A nanobody against Enterococcus cingulin

The starting design is a 122-residue nanobody that lays all three of its binding loops against helices of the target, cingulin from Enterococcus. Every structure and every verdict on binding here comes from computation, not from experiment.

Target sequence, possibly a single domain: MDKNNYDQERARYNRLILENENKSDSLKQEQRKVEEHLYQLKEDLQRGYRTLTMLNEEEKSTENQKIHQNQQQEDEQEYFFRRQIQGLEEAFTESYSSAKKVLEKETEELYRKRGDIPWD

Starting nanobody: QVQLQESGGGLVQAGGSLRLSCAVSGSSFNIIVPDWYRQAPGKQRELVASLIGDRFPNYADSVKGRFTITRDNAKNTVYLQMNSLKPEDTAVYYCHALILLLTGTVRLADYWGQGTQVTVSS

The two are predicted to dock like this:
């Protein structure tokens, strides 16, 4: 086996390592985008239900029981949506953690294989 | 490239059971939210069941207590167990999933299967 073949094989591993580093950066960027969108969704949800509460409190009515039922229904809806968003956060966190572990293991293997290539 | 392929549909008598499978195949991906939809003739497609991650199932009111969505992560397969079937459950059932693609630039994408017919006779 000549020295040029070892250099070419080493260059192949260098490219694979760089590709995994780029994928790791892409994973971090996607995670930040998803986390930001979920945060904004939670803020929008909170603002929306706060507005509904203010409208119920401003209602002048002889039907106080109906206003109370509206507020209870709105509270139940808000709880449901918060649970869905929590579920999404957990699902994405698990997926990013799993993908990160796979990439770390692959990168360690690539470094090890590159290190096994003779220099001469 | 991710592909979804449903199986397990067919003809069954009212009160019977079927289990639908959705095999997800392709390169490097994670399934975030698998769903099942159905469309009866002349009706709009409706959500039947959704599973956020592994722990947060949701069901249409018409199927609660009768249908169960599950997944097998080792096989990348999503299931819909349908019990106590009624003629009203007759429809084409579609697998859908929100998927995190890990090939190249990491991104989210959604995918649909081709559908499988479920017919429930009286």
């Amino acid at each position: 086996m000549d020295k040029n073949n070892y250099d070419q094989e080493r260059a192949r591993y260098n490219r694979l390592i760089l590709e995994n580093e780029n994928k790791s950066d892409s994973l971090k960027q996607e995670q930040r985008k998803v986390e930001e969108h979920l945060y904004q969704l939670k803020e929008d949800l909170q603002r929306g239900y706060r507005t509904l509460t203010m409208l119920n409190e401003e209602e002048k009515s002889t039907e106080n029981q109906k206003i109370h039922q509206n507020q209870q229904q709105e509270d139940e809806q808000e709880y449901f949506f918060r649970r869905q968003i929590q579920g999404l956060e957990e699902a994405f966190t698990e997926s990013y953690s799993s993908a990160k572990k796979v990439l770390e293991k692959e990168t360690e293997e690539l470094y090890r294989k590159r290190g096994d290539i003779p220099w001469d | 490239q991710v592909q979804l392929q449903e199986s397990g549909g067919g003809l069954v008598q009212a009160g019977g059971s079927l289990r639908l499978s959705c095999a997800v195949s392709g390169s490097s991906f994670n399934i975030i939210v698998p769903d099942w939809y159905r469309q009866a003739p002349g009706k709009q497609r409706e959500l039947v069941a959704s599973l956020i991650g592994d722990r947060f199932p949701n069901y249409a009111d018409s199927v609660k207590g009768r249908f169960t969505i599950t997944r097998d992560n080792a096989k990348n397969t999503v299931y819909l167990q349908m019990n106590s079937l009624k003629p009203e459950d007759t429809a084409v059932y579609y697998c859908h999933a929100l998927i995190l693609l890990l090939t190249g630039t990491v991104r989210l994408a959604d995918y649909w299967g081709q559908g499988t017919q479920v017919t429930v006779s009286s």

Residues are numbered sequentially along each chain, not by an antibody scheme. CDR1 meets target Phe92 and Ser95, CDR2 covers the stretch from Gln84 to Glu90, and CDR3 bridges two target segments, Lys23 to Glu30 and Phe92 to Ala99. Each variant mutates the parent sequence, meaning the best nanobody so far.

1. What does p.Gly53Tyr + p.Asp54Gln + p.Val106Met do? Binder Gly53 grazes target Ala91, Asp54 has no lasting partner, and Val106 rests on target Ser26, Leu27 and Glu30, with a backbone hydrogen bond to Ser26. Predicted binding is much weaker. No reliable pose emerges, so crowding by the larger side chains is only a guess.

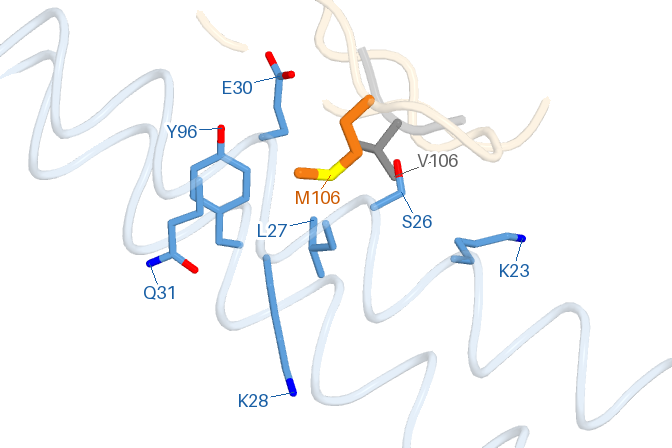
Binder p.Val106Met on the parent's pose, with the old side chain gray, the new one orange and target residues, including Ser26, Leu27 and Glu30, blue. In every panel, a dashed line is a polar contact in that particular model; the text counts only contacts that most of the models share.

2. How about p.Asn30His + p.Val33Gly + p.Leu98Val? Binder Asn30 hydrogen-bonds to target Ser95, while Val33 and Leu98 brush target Leu88 and Phe92, respectively. The variant is predicted to bind far more weakly and cannot be placed with confidence. Trimming two hydrophobic side chains may deprive the loops of support.

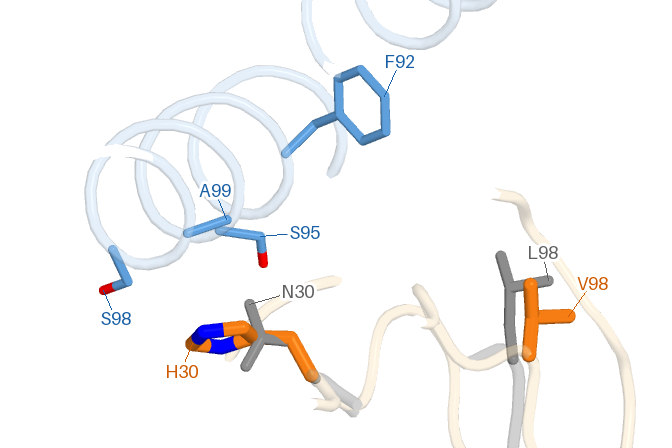
Binder p.Asn30His + p.Leu98Val with target Phe92, Ser95, Ser98 and Ala99.

3. Where does p.Ile52Val + p.Asn58Leu + p.Val106Phe lead? Binder Ile52 covers target Gln84, Gly87 and Leu88, Asn58 hydrogen-bonds to that glutamine, and Val106 sits by target Leu27. It leads to much weaker predicted binding and no dependable pose. Leucine cannot make asparagine's side-chain hydrogen bonds, though either size change could matter as much.

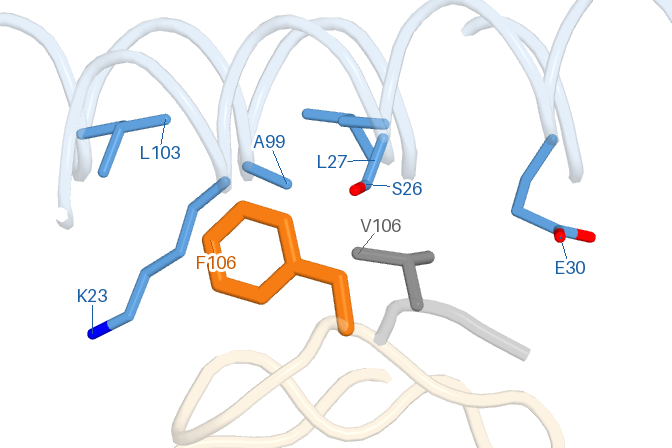
Binder p.Val106Phe with target Ser26, Leu27 and Glu30.

4. What follows from p.Asn30Leu + p.Leu102Gln + p.Val106Thr? Binder Asn30 bonds to target Ser95 and Val106 touches target Leu27; Leu102 lies on target Ala99 and makes a backbone hydrogen bond to target Lys23. Modelled binding weakens sharply, leaving the pose uncertain. Threonine is about valine's size, so added polarity at 102 and 106 is a plausible cause.

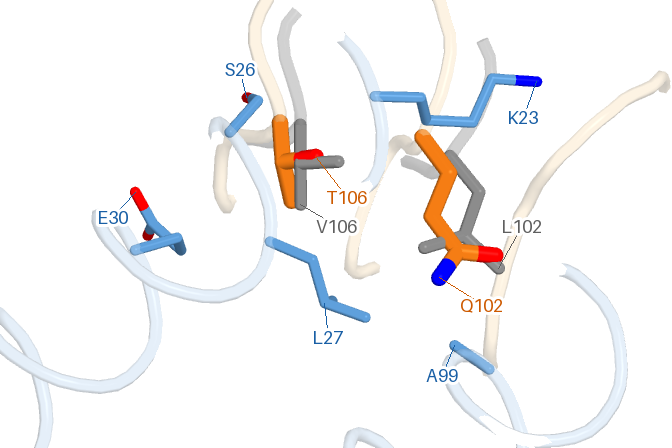
Binder p.Leu102Gln + p.Val106Thr on the parent's pose, with target Lys23, Leu27 and Ala99.

5. How does the hydrophobic exchange p.Leu98Met + p.Leu100Ile fare? Binder Leu98 just reaches target Phe92, and Leu100 leans on target Tyr96. Predicted binding is far weaker. There is no trustworthy pose to inspect, but side-chain shape seems to matter at one or both positions.

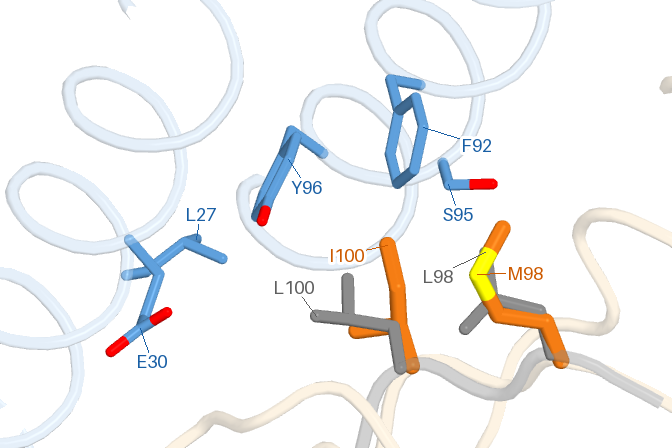
Binder p.Leu98Met + p.Leu100Ile with target Leu27, Phe92 and Tyr96.

6. What would you expect of p.Asn30Met + p.Phe56Tyr + p.Thr103Ser? Binder Asn30 bonds to target Ser95, Phe56 lies against target Gly87 and Glu90, and Thr103 makes no consistent contact. Predicted binding is stronger, and this becomes the parent sequence. Met30 reaches target Ser98, Ala99 and Val102. Tyr56 keeps the ring's contacts, adds target Arg83 and hydrogen-bonds to Glu90, while Ser103 skims target Lys23. Binder Val106 also gains Lys23, but loses its Ser26 hydrogen bond and Glu30 contact. Methionine's reach into a largely nonpolar patch and tyrosine's hydroxyl beside a carboxylate may both help, though their effects cannot be separated.

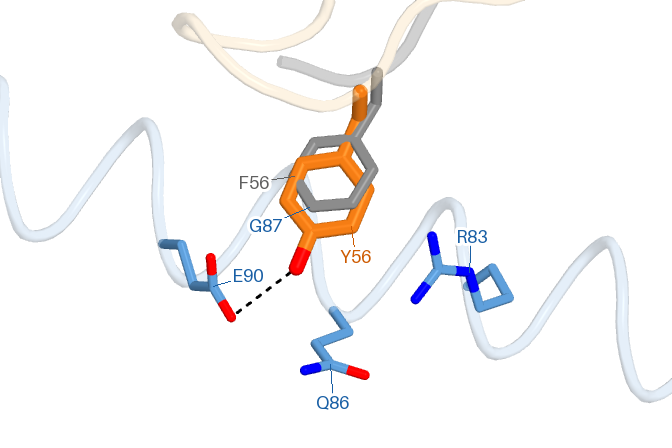
Binder p.Phe56Tyr with target Arg83, Gln86, Gly87 and Glu90.

7. What comes of p.Ile31Leu + p.Gly104Pro? Binder Ile31 and Gly104 only graze target Ser95 and Lys23, respectively. The pair gives stronger predicted binding and joins the parent sequence. Leu31 has no stable contact, and Pro104 still only grazes Lys23. Elsewhere, binder Ile32, Leu98 and Leu102 gain packing against target Ser95, Phe92 and Val102, in that order, and binder Asp54 no longer sits close to the like-charged target Glu94. The benefit looks indirect, perhaps with proline stiffening CDR3.

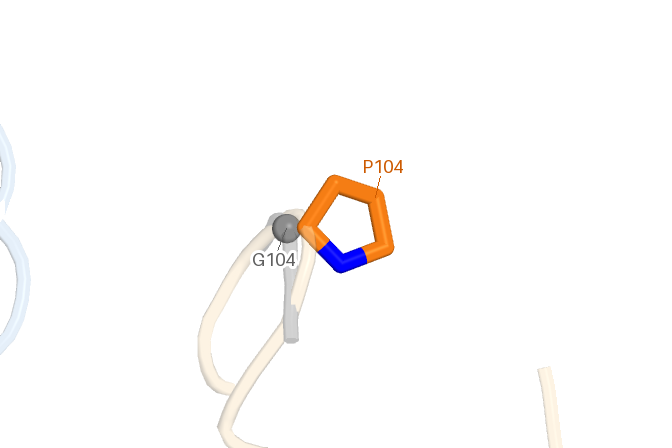
Binder p.Gly104Pro, with no target residue near enough to draw.

8. And p.Ile99Val + p.Leu101Asp? Neither binder residue holds a contact with the target. Predicted binding is essentially unchanged, so the parent sequence stays. The replacements also lack partners, although binder Leu102 loses target Val102. These side chains probably point away from the interface, which would explain why even a charge is tolerated.

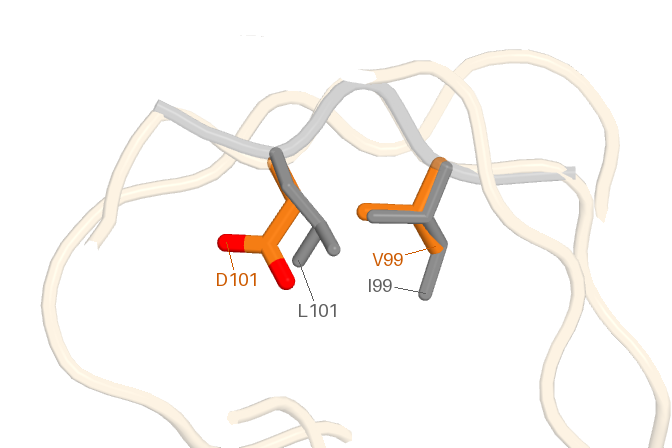
Binder p.Ile99Val + p.Leu101Asp, with no target residue near enough to draw.

9. What happens with p.Arg55Lys + p.Asn58Phe + p.Val106Tyr? In the current parent, Arg55 forms a salt bridge with target Glu90, Asn58 rests on target Phe80, and Val106 meets target Lys23, Ser26 and Leu27. Computed binding becomes much weaker, with no convincing pose. The rings may be too bulky, and lysine keeps arginine's charge without its reach.

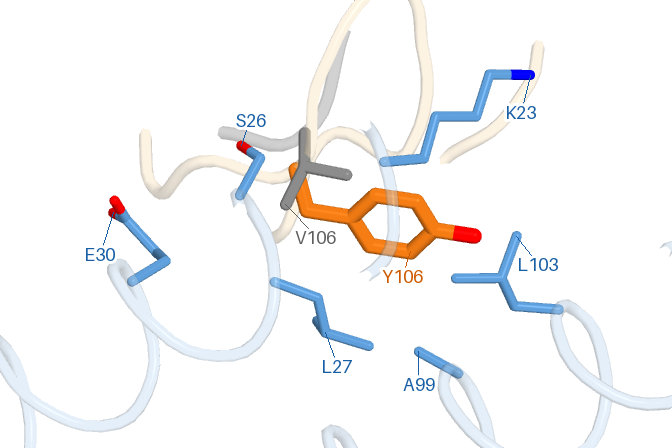
Binder p.Val106Tyr with target Lys23, Ser26 and Leu27.

10. How does the target receive p.Tyr56Leu + p.Leu98Trp + p.Val106Met? Binder Tyr56 hydrogen-bonds to target Glu90, Leu98 presses on target Phe92, and Val106 adjoins target Leu27. Far weaker binding is predicted, and the placement is unresolved. Losing the hydroxyl and enlarging two packed side chains could each contribute.

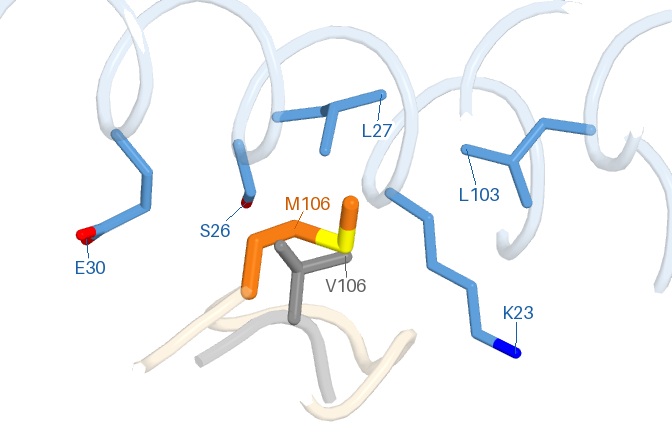
Binder p.Val106Met on the parent's pose, with target Lys23, Ser26 and Leu27.

11. What about p.Met30Ser + p.Ile52Tyr + p.Leu108Tyr? Binder Met30 covers target Ser98, Ala99 and Val102, Ile52 meets target Gly87 and Leu88, and Leu108 touches target Phe92. Predicted binding is weaker. Ser30 bonds to the backbone of target Ser95. Both tyrosines keep the old contacts, with Tyr52 adding target Gln84 and Tyr108 a hydrogen bond to target Tyr96. Binder Ser28 and Tyr56 gain hydrogen bonds to target Glu106 and Gln86, respectively. However, binder Asn58, Leu98 and Leu100 lose their packing against target Phe80, Phe92 and Leu27. The new polar bonds apparently do not repay the lost packing.

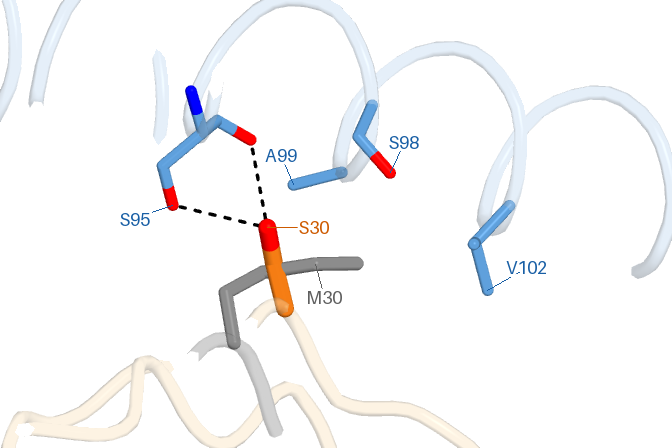
Binder p.Met30Ser with target Ser95, Ser98, Ala99 and Val102.

12. Which way does p.Arg55Tyr + p.Leu100Ile go? Binder Arg55 pairs with target Glu90, and Leu100 spans target Leu27 and Tyr96. Modelled binding is much weaker, without a reliable pose. Tyrosine cannot form the salt bridge, but Ile100, shared with variant 5, is also suspect.

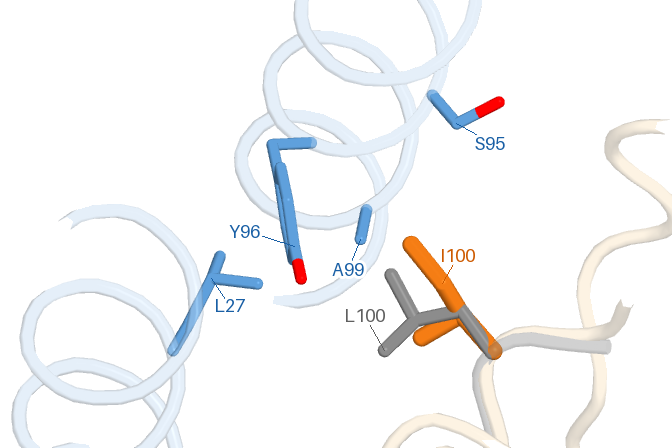
Binder p.Leu100Ile with target Leu27, Ser95, Tyr96 and Ala99.

13. What is the effect of p.Met30Ser + p.Asn58Leu? Binder Met30 occupies the patch around target Ala99, and Asn58 lies on target Phe80. Predicted binding weakens greatly. Leu58 retains Phe80, but Ser30 scarcely reaches target Ser95. Binder Tyr56 also loses packing against target Glu90, as does Leu102 against target Val102. Together with variant 11, this suggests that serine is too short to replace methionine.

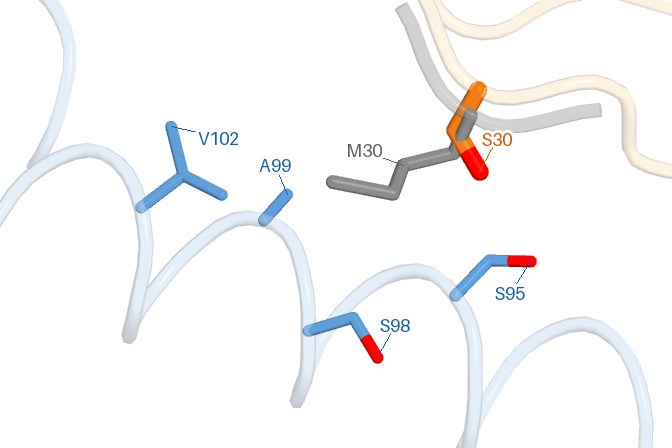
Binder p.Met30Ser with target Ser95, Ser98, Ala99 and Val102.

14. How does p.Arg55Lys + p.Val106Phe turn out? Binder Arg55 bridges to target Glu90, while Val106 nestles against target Lys23, Ser26 and Leu27. The prediction is much weaker binding, with no settled pose. As in variants 3 and 9, a ring at 106 may not fit, though lysine could share the blame.

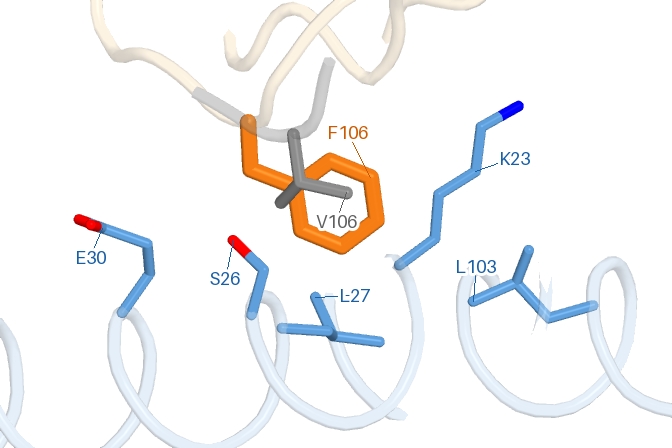
Binder p.Val106Phe with target Lys23, Ser26, Leu27 and Glu30.

15. What does p.Ile32Glu + p.Leu102Asp bring? Binder Ile32 contacts target Phe92 and Ser95; Leu102 covers target Ala99 and Val102 and keeps its backbone bond to target Lys23. It brings far weaker predicted binding and no credible placement. Burying carboxylates against mostly nonpolar surfaces is probably costly.

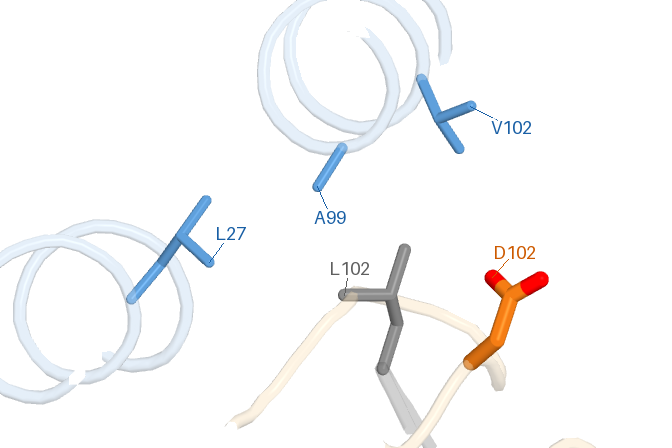
Binder p.Leu102Asp with target Leu27, Ala99 and Val102.

16. What should we expect from p.Ile32Met + p.Leu98Pro + p.Leu100Tyr? Binder Ile32 and Leu98 share target Phe92, and Leu100 touches target Leu27 and Tyr96. Binding is predicted to be much weaker. No dependable contacts are available to explain it, but proline may distort CDR3, or tyrosine may overfill its site.

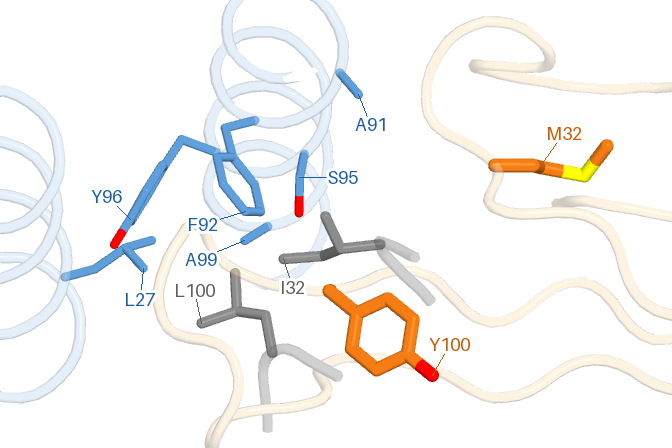
Binder p.Ile32Met + p.Leu100Tyr with target Leu27, Phe92 and Tyr96.

The best design overall is variant 7, which carries p.Asn30Met + p.Ile31Leu + p.Phe56Tyr + p.Thr103Ser + p.Gly104Pro. Its predicted binding is much stronger than that of the starting design, and its interface is modelled with moderate confidence.

Final nanobody: QVQLQESGGGLVQAGGSLRLSCAVSGSSFMLIVPDWYRQAPGKQRELVASLIGDRYPNYADSVKGRFTITRDNAKNTVYLQMNSLKPEDTAVYYCHALILLLSPTVRLADYWGQGTQVTVSS

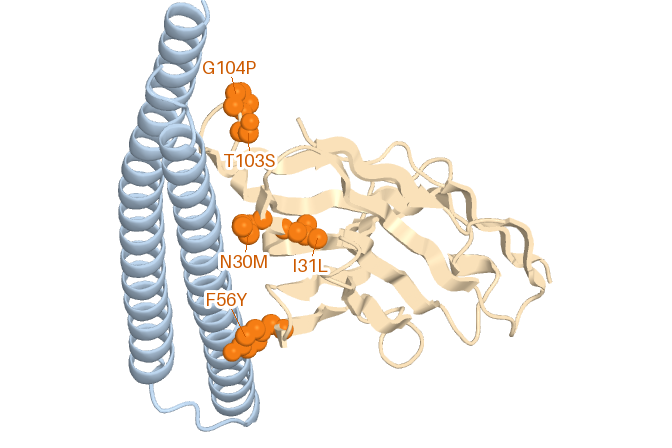
The final complex, with the target pale blue, the binder pale orange and side chains that differ from the start as orange spheres.

So what does this target want? The predictions favor closely fitted aliphatic side chains on the binder: Ile32, Leu98 and Leu108 around target Phe92, Leu100 against target Leu27 and Tyr96, Met30 and Leu102 over target Ala99 and Val102, and a compact Val106 beside target Lys23, Ser26 and Leu27. In CDR2 they favor Ile52 on target Gly87 and Leu88, Asn58 on target Phe80, and both the charge of Arg55 and the hydroxyl of Tyr56 directed at target Glu90. Binder Leu31 and Pro104 may support this fit indirectly, while positions 99 and 101 appear tolerant.

In the binder, the predictions argue against enlarging Val106, reshaping Leu98 or Leu100, shortening Met30, replacing Arg55, or putting acids at 32 and 102. Because every mutation comes with others, these preferences are inferred from combinations, and none is established for a single residue.